Mutating a minibinder against small ribosomal subunit protein bS6

The target is small ribosomal subunit protein bS6 from an Anaerolineae bacterium.

Target sequence: MRTYELLYIIRPDLDEEGMASLVARVQGTIESLGGKVDGVIQTEPWGRRRLAYPISHFEEGFYVLCHFSLEPTRLAELERALKLTDGILRYLLTRRQA

Starting binder sequence: MSAVEEMLENLIERVEEDEEDPLDVFRMAFAFFKMKYAGGEFEDVDEEEVAEAFEKGLEKLKSGLIKSVKDALQEVLDAIQ

The two are predicted to dock like this:
Amino acid sequence: MRTYELLYIIRPDLDEEGMASLVARVQGTIESLGGKVDGVIQTEPWGRRRLAYPISHFEEGFYVLCHFSLEPTRLAELERALKLTDGILRYLLTRRQA
Amino acid sequence: MSAVEEMLENLIERVEEDEEDPLDVFRMAFAFFKMKYAGGEFEDVDEEEVAEAFEKGLEKLKSGLIKSVKDALQEVLDAIQ
Repeated sequence: MRTYELLYIIRPDLDEEGMASLVARVQGTIESLGGKVDGVIQTEPWGRRRLAYPISHFEEGFYVLCHFSLEPTRLAELERALKLTDGILRYLLTRRQA
Repeated sequence: MSAVEEMLENLIERVEEDEEDPLDVFRMAFAFFKMKYAGGEFEDVDEEEVAEAFEKGLEKLKSGLIKSVKDALQEVLDAIQ
């Protein structure tokens, strides 16, 4: 078990129900691989919050940050599932030290 | 070491030297910082100082002065230490 952080961007044209369903699906996928979600951070309205910088540098969408633990051997399966998930525009997955 | 420095070190370890789209990966790293900051994950961090370092790295990647996302992230880390 190692601790990871996942940032992903959800399409901005989903409604609130669609966004919540996708967030739950990502969490469910992690759990189905034997992982545990430790925290989820979302910005209002579900990641469309403007950053302090010009918007031209950032993809518009709903930004979700997820803290989770998972066996390293299952990470490739998680990434494959994320790549196949409609509605996720981009993601960044990194290991957490500790 | 501060939490933001630890974040940058982890990102530097994660990214590949030959990333297909280094600018996109760097933008994601920048967004990663912003999300962690908004979530209250940093103590005593100067958000504007860190953001400025990211902006400088972004410009260097766009202009070709730096070609590697790893090197650009290292410059951010160096700028805030």

All structures and changes in binding described here come from computation, not from measurement.

1. The first variant is F30Y/A31L, in helix 2 of the binder. In the starting design, which is the first incumbent, Phe30 rests against the target's Phe58, and Ala31 against its Phe58 and Tyr63. Predicted binding is about the same, and the pair is set aside. Tyr30 has no lasting contact, while Leu31 meets target Ile55 and Tyr63, and binder Met35 picks up target Pro45. The new nonpolar contacts may simply offset those lost at Phe58.

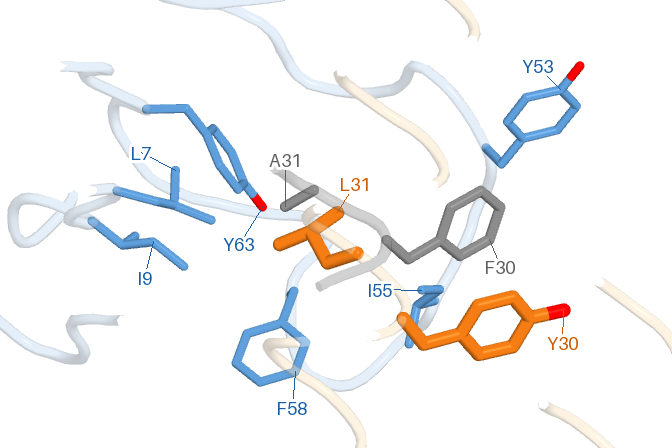
F30Y/A31L near target Ile55, Phe58 and Tyr63, with old side chains in gray, new ones in orange and target residues in blue. Each close-up shows one of several predicted models, with close polar atoms joined by dashes; only those that persist from model to model count as bonds in the text.

2. M28W/F32V alters two well-surrounded residues of helix 2. Met28 lies against target Leu7, Ile9, Arg90, Tyr91 and Leu92, and Phe32 against target Glu5, Leu7, Leu65, Leu92 and Thr94. The modelled interaction gets weaker, so the incumbent stays. The binder shifts, with Trp28 touching target Tyr53, Arg90 and Leu92, and Val32 reaching only Leu7. New salt bridges from binder Glu16 and Glu20 to target Lys83 and Arg90 apparently cannot repay the poorer coverage of the target's hydrophobic strands. Either mutation could be responsible.

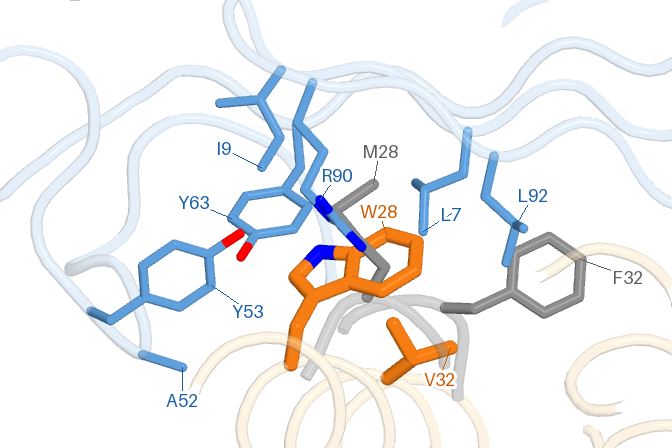
M28W/F32V among target Leu7, Ile9, Tyr53, Arg90 and Leu92.

3. In R14M/K36Y, two positive charges are removed. Arg14, in helix 1, touches target Leu93 and hydrogen-bonds to its backbone, while Lys36, in helix 2, forms a salt bridge with target Glu5. The change is computed to be highly unfavorable and is discarded. The binder can no longer be placed reliably on the target, so there are no new contacts to read. Losing either polar link might matter, but this variant alone cannot separate them.

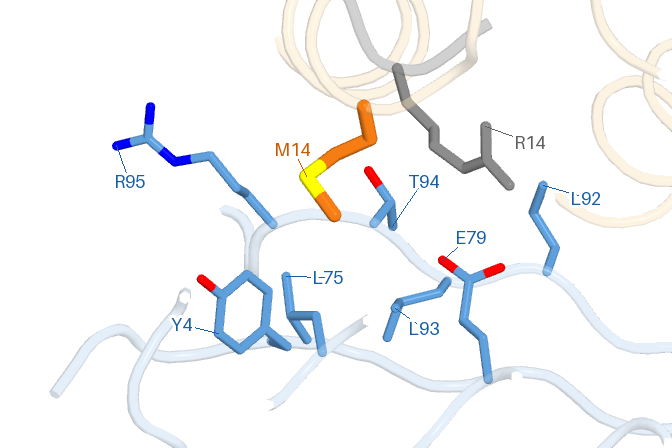
The R14M site beside target Tyr4, Leu93, Thr94 and Arg95.

4. E59T replaces a glutamate in helix 3 that has no consistent contact with the target. The variant is level with the incumbent by the score and is not kept. Thr59 does not engage the target either, which probably explains why removing the charge and shortening the side chain make so little difference.

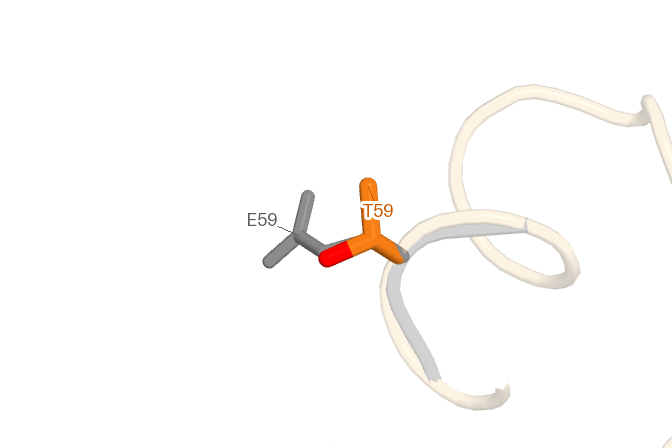
E59T with the old binder superimposed on the new pose and no target residue near enough to draw.

5. Next comes E41L/E55W. The binder's loop residue Glu41 hydrogen-bonds to target His67 and sits near the like charge of target Glu5; Glu55, in helix 3, has no regular partner on the target. The pair is predicted to impair binding severely and is dropped. No dependable arrangement of the complex emerges. Leucine would remove the repulsion but also the hydrogen bond, and tryptophan adds a large ring at a formerly charged position, so either could contribute.

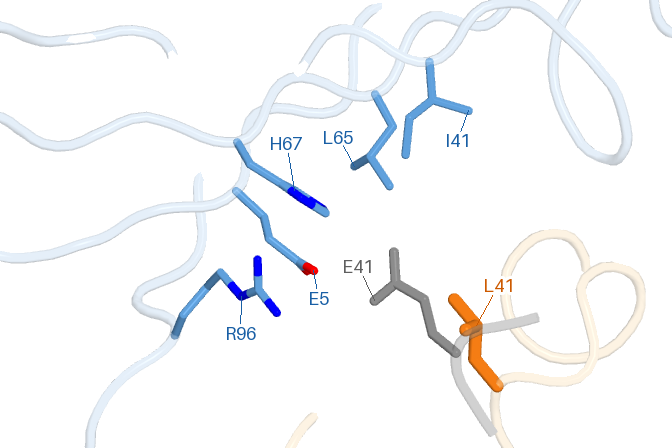
The E41L site with target Glu5, His67 and Arg96.

6. E41Q/A51P changes the same Glu41, next to target His67 and Glu5, along with Ala51, a helix 3 residue outside the interface. This variant is inferior by the score, and the incumbent remains. Gln41 only grazes target Glu5, and the hydrogen bond to His67 is gone. That loss may outweigh any relief of repulsion, although proline, which lacks a backbone amide hydrogen, could also disturb helix 3.

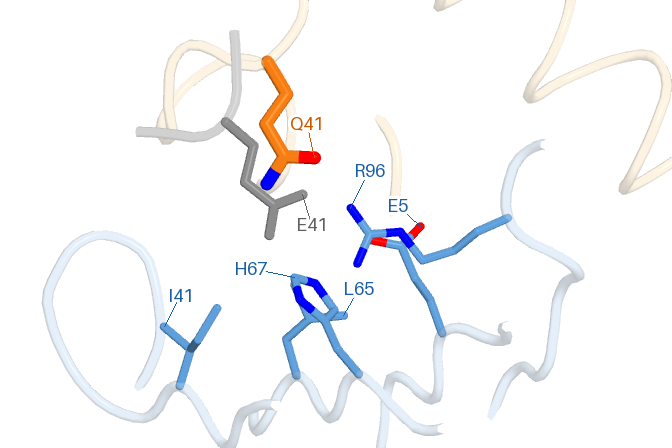
E41Q near target Glu5, Leu65, His67 and Arg96.

7. E6L puts a hydrophobic side chain in helix 1, where Glu6 leans on target Gln97. The modelled interaction is essentially unchanged, so Glu6 is retained. Leu6 just brushes Gln97 and Ala98 at the end of the target chain, which seems to offer no pocket in which to bury a leucine.

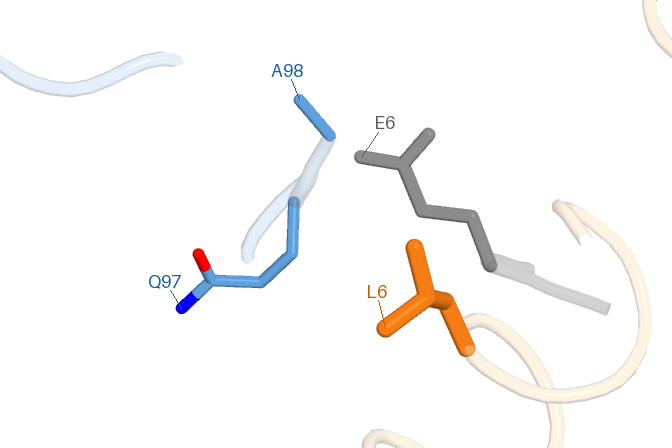
E6L beside target Gln97 and Ala98.

8. With E59S, the helix 3 glutamate, which has no stable hold on the target, becomes a small polar residue. The mutation is computed to be unfavorable and is left out. Ser59 also stays out of contact, and binder Asp24 gains a backbone hydrogen bond with target Tyr53. These contacts do not explain the decline, particularly as threonine is tolerated here.

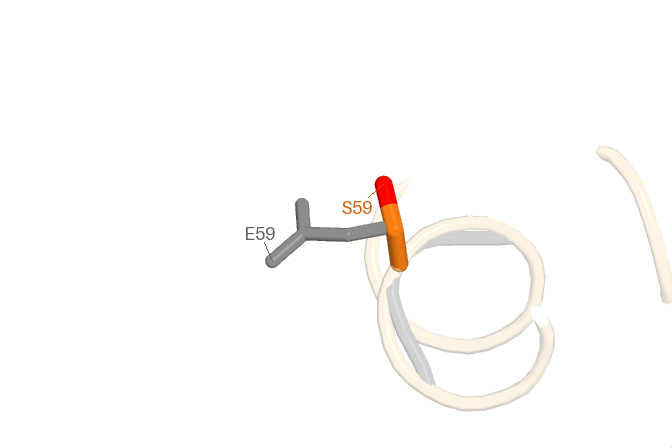
E59S with the old binder overlaid on the new pose and no target residue within drawing range.

9. R14M is now made alone, replacing the arginine that touches target Leu93 and hydrogen-bonds to its backbone. The modelled interaction gets stronger, and this variant becomes the incumbent. Met14 gives up the hydrogen bond but settles against target Tyr4, Leu93 and Thr94. A flexible nonpolar chain plausibly suits this patch better than a charged group that is costly to take out of water. The large loss in variant 3 therefore points to K36Y, either alone or in combination with R14M.

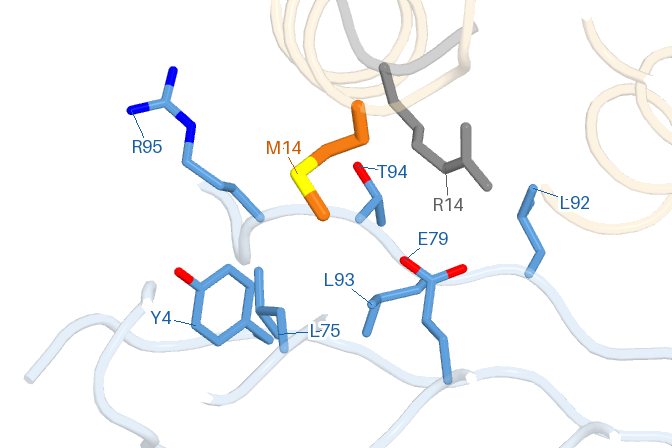
R14M with target Tyr4, Leu92, Leu93 and Thr94.

10. K56S shortens a helix 3 lysine that makes no sustained contact with the target. Predicted binding hardly moves, and the incumbent still carries only R14M. Ser56 finds no partner either, suggesting that this position has little to do with recognition.

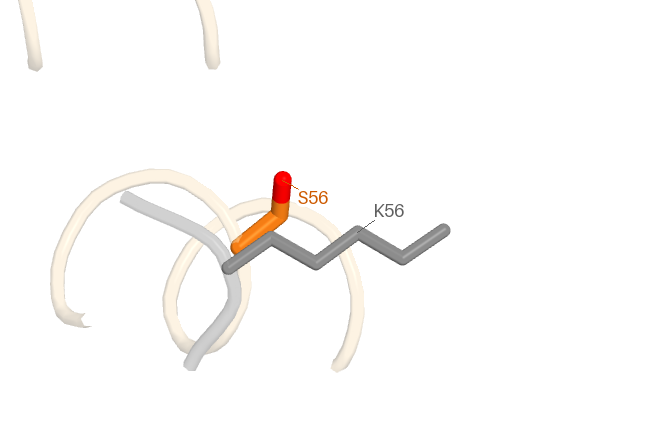
K56S, with no target residue close enough to be shown.

11. F32L exchanges an aromatic ring for a smaller aliphatic group. In the incumbent, Phe32 contacts target Leu7, Trp46, Leu92 and Thr94. The mutation is predicted to improve binding and is carried forward with R14M. Leu32 nestles against target Leu7, Leu65 and Leu92 as the binder repositions. Binder Met14, Phe30 and Met35 gain target Arg95, Phe58 and Leu7, respectively, while binder Asp24 and Arg27 leave target Tyr53, and binder Lys36 leaves target Trp46. Leucine may let helix 2 seat better on the strands while retaining reach that the valine of variant 2 lacks.

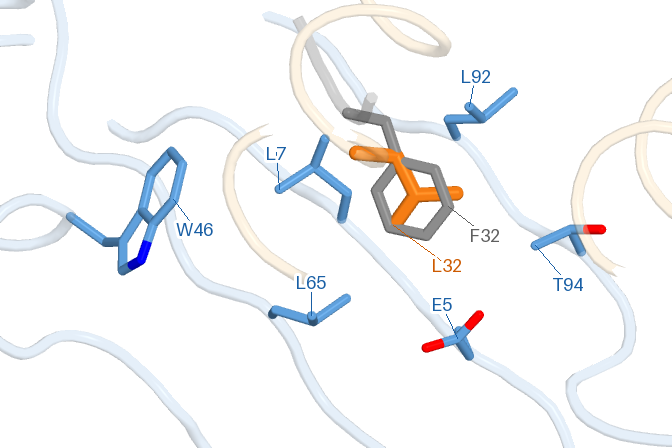
F32L among target Leu7, Trp46, Leu65, Leu92 and Thr94.

12. E6R reverses the charge of Glu6, which at this stage only skims target Gln97 and Ala98. The effect is computed to be neutral, and the mutation is not adopted. Arg6 lies against target Ala98. With acidic, hydrophobic and basic residues all faring alike, this edge of the interface appears to be unselective.

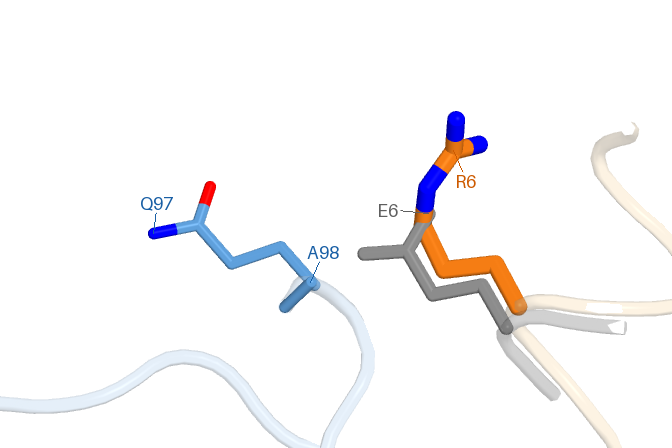
E6R next to target Gln97 and Ala98.

13. E6Q/M35K combines a change at Glu6, in faint contact with target Gln97 and Ala98, with one at Met35, which sits among target Leu7, Trp46, Tyr63 and Leu65. The modelled interaction gets weaker, and neither mutation is kept. Gln6 touches target Gln97. In a shifted pose, Lys35 hydrogen-bonds to the backbone of target Pro45 and touches Trp46 and Tyr63, but abandons Leu7 and Leu65 and comes up against the positive Arg49. Binder Phe30 and Leu32 also lose target Phe58 and Leu65. Given the tolerance of position 6, the likelier cause is the charge introduced at a hydrophobic site.

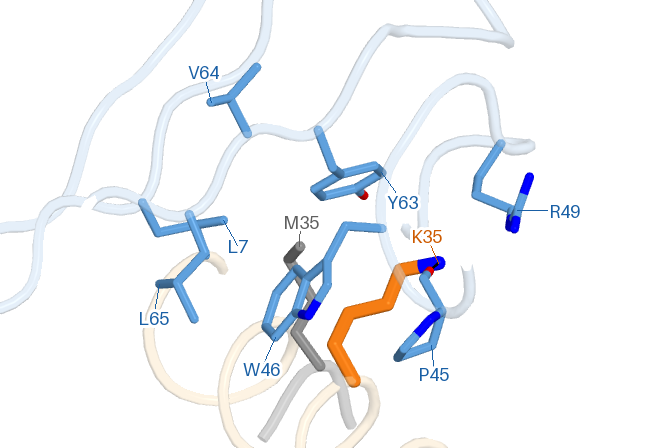
M35K with target Leu7, Pro45, Trp46, Arg49 and Tyr63.

14. V25M lengthens a helix 2 valine that only just reaches target Leu92. The variant is neither superior nor inferior by the score, so Val25 stays. Met25 does make fuller contact with that leucine, but the extra burial may be too modest to outweigh the cost of ordering a flexible side chain.

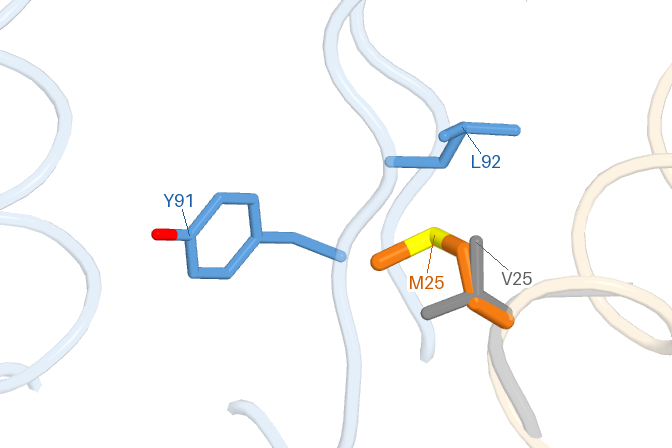
V25M alongside target Tyr91 and Leu92.

15. E59Q neutralizes Glu59 while preserving its size; the glutamate still has no persistent target contact. Binding is predicted to stay much as it is, and the incumbent is retained. Gln59 forms no steady contact either. Together with the threonine result, this suggests that the negative charge here is dispensable.

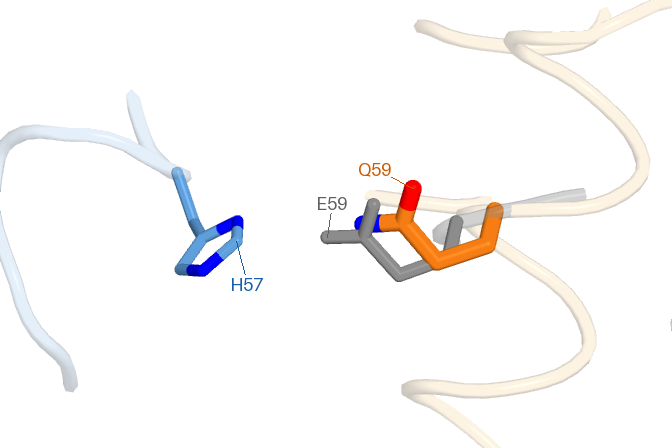
E59Q in the vicinity of target His57.

16. V15Q/M35I changes Val15, a loop residue with no firm target contact, and Met35, which touches target Leu7, Trp46, Tyr63 and Leu65. The pair is computed to be favorable, and both mutations join R14M/F32L in the incumbent. Gln15 lightly touches target Leu92 and Leu93. Ile35 keeps target Leu7, Tyr63 and Leu65 and trades Trp46 for Thr43 and Pro45. Binder Ala31 and Lys34 also close onto Pro45, although binder Met14 loses target Arg95. A snugger fit around the branched isoleucine is a plausible reason, but a contribution from Gln15 cannot be excluded.

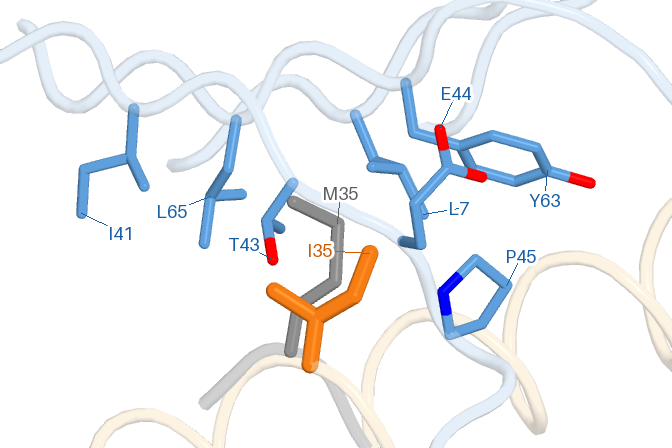
M35I among target Leu7, Thr43, Pro45, Tyr63 and Leu65.

17. A31L/K36F adds hydrophobic bulk to helix 2. Ala31 fits against target Pro45, Phe58 and Tyr63, while Lys36 forms its salt bridge with target Glu5 near the like charge of target Arg96. The variant is far inferior by the score and is rejected. Leu31 contacts target Leu7, Tyr53 and Tyr63, and Phe36 touches Glu5 but cannot pair with its charge. Binder Phe30, Lys34 and Ile35 lose target Phe58, Pro45 and Thr43, respectively. Since A31L is tolerated in variant 1, and variant 3 also puts a ring at position 36, suspicion falls on replacing the lysine, though Leu31 could crowd this newer interface.

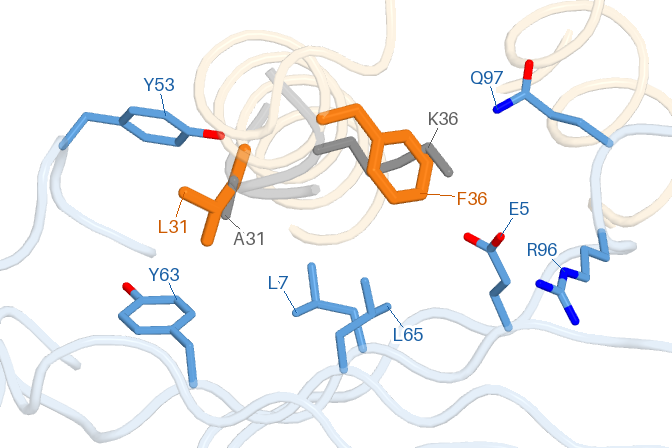
A31L/K36F with target Glu5, Leu7, Tyr53, Tyr63 and Arg96.

18. I35L moves the branch point of the side chain that contacts target Leu7, Thr43, Pro45, Tyr63 and Leu65. It is predicted to impair binding, so Ile35 remains. Leu35 keeps target Leu7, Thr43 and Tyr63 and gains Trp46, but loses Pro45 and Leu65. Binder Ala31 and Lys34 also part from Pro45, with Lys34 now meeting target Phe58. Because leucine and isoleucine are isomers, shape seems to count here as well as hydrophobicity.

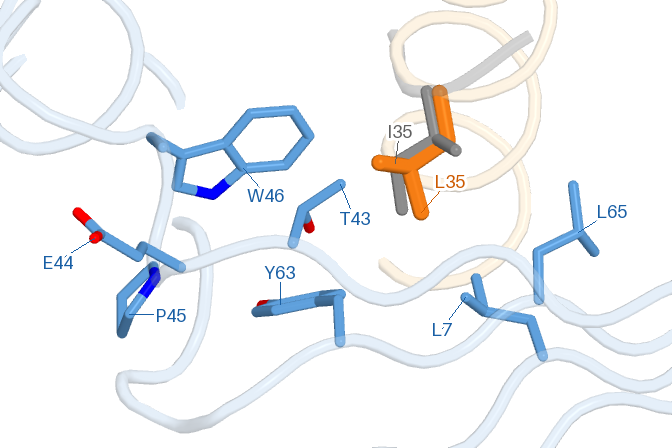
I35L near target Leu7, Thr43, Pro45, Trp46, Tyr63 and Leu65.

The best design overall is R14M/V15Q/F32L/M35I. Its modelled interaction is far stronger than that of the starting design, and its interface is predicted with confidence.

Final binder sequence: MSAVEEMLENLIEMQEEDEEDPLDVFRMAFALFKIKYAGGEFEDVDEEEVAEAFEKGLEKLKSGLIKSVKDALQEVLDAIQ

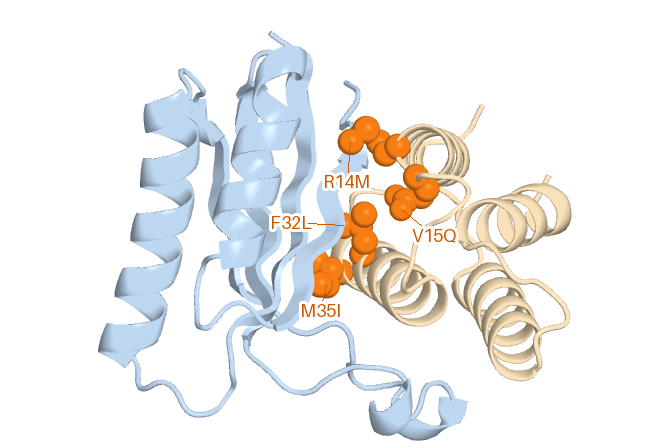
The whole final complex, with the target in pale blue, the binder in pale orange and the side chains that differ from the start as orange spheres.

Against this target, the predictions favor a closely fitted hydrophobic face on helix 2. Binder Met28 covers target Leu7, Ile9 and Arg90 through Leu92; binder Leu32 meets target Leu7 and Leu65; and binder Ile35 spans those two leucines as well as target Thr43, Pro45 and Tyr63. Leucine is preferred to phenylalanine at position 32, and isoleucine to leucine at 35. Beside them, binder Phe30 and the small Ala31 rest on target Phe58. On helix 1, binder Leu11 and Met14 extend the nonpolar surface over target Leu92 through Thr94, with methionine preferred to arginine at 14.

Around this core, the favored design pairs opposite charges: binder Lys36 with target Glu5, and binder Glu13, Asp24, Glu41 and Glu47 with target Arg95, Arg90, Arg96 and Arg49, respectively. Lys36 and Glu41 look worth preserving, although the evidence for both comes from double mutations, and the other three are untested.

The predictions argue against an aromatic residue at binder position 36, lysine at 35, and tryptophan at 28 combined with valine at 32, again on the evidence of paired changes. They offer no gain from the substitutions tried at 6, 25, 56 and 59, and they disfavor serine at 59 for reasons the contacts do not reveal. Overall, they favor medium-sized nonpolar side chains shaped to the target's strands, with complementary charges kept at the rim.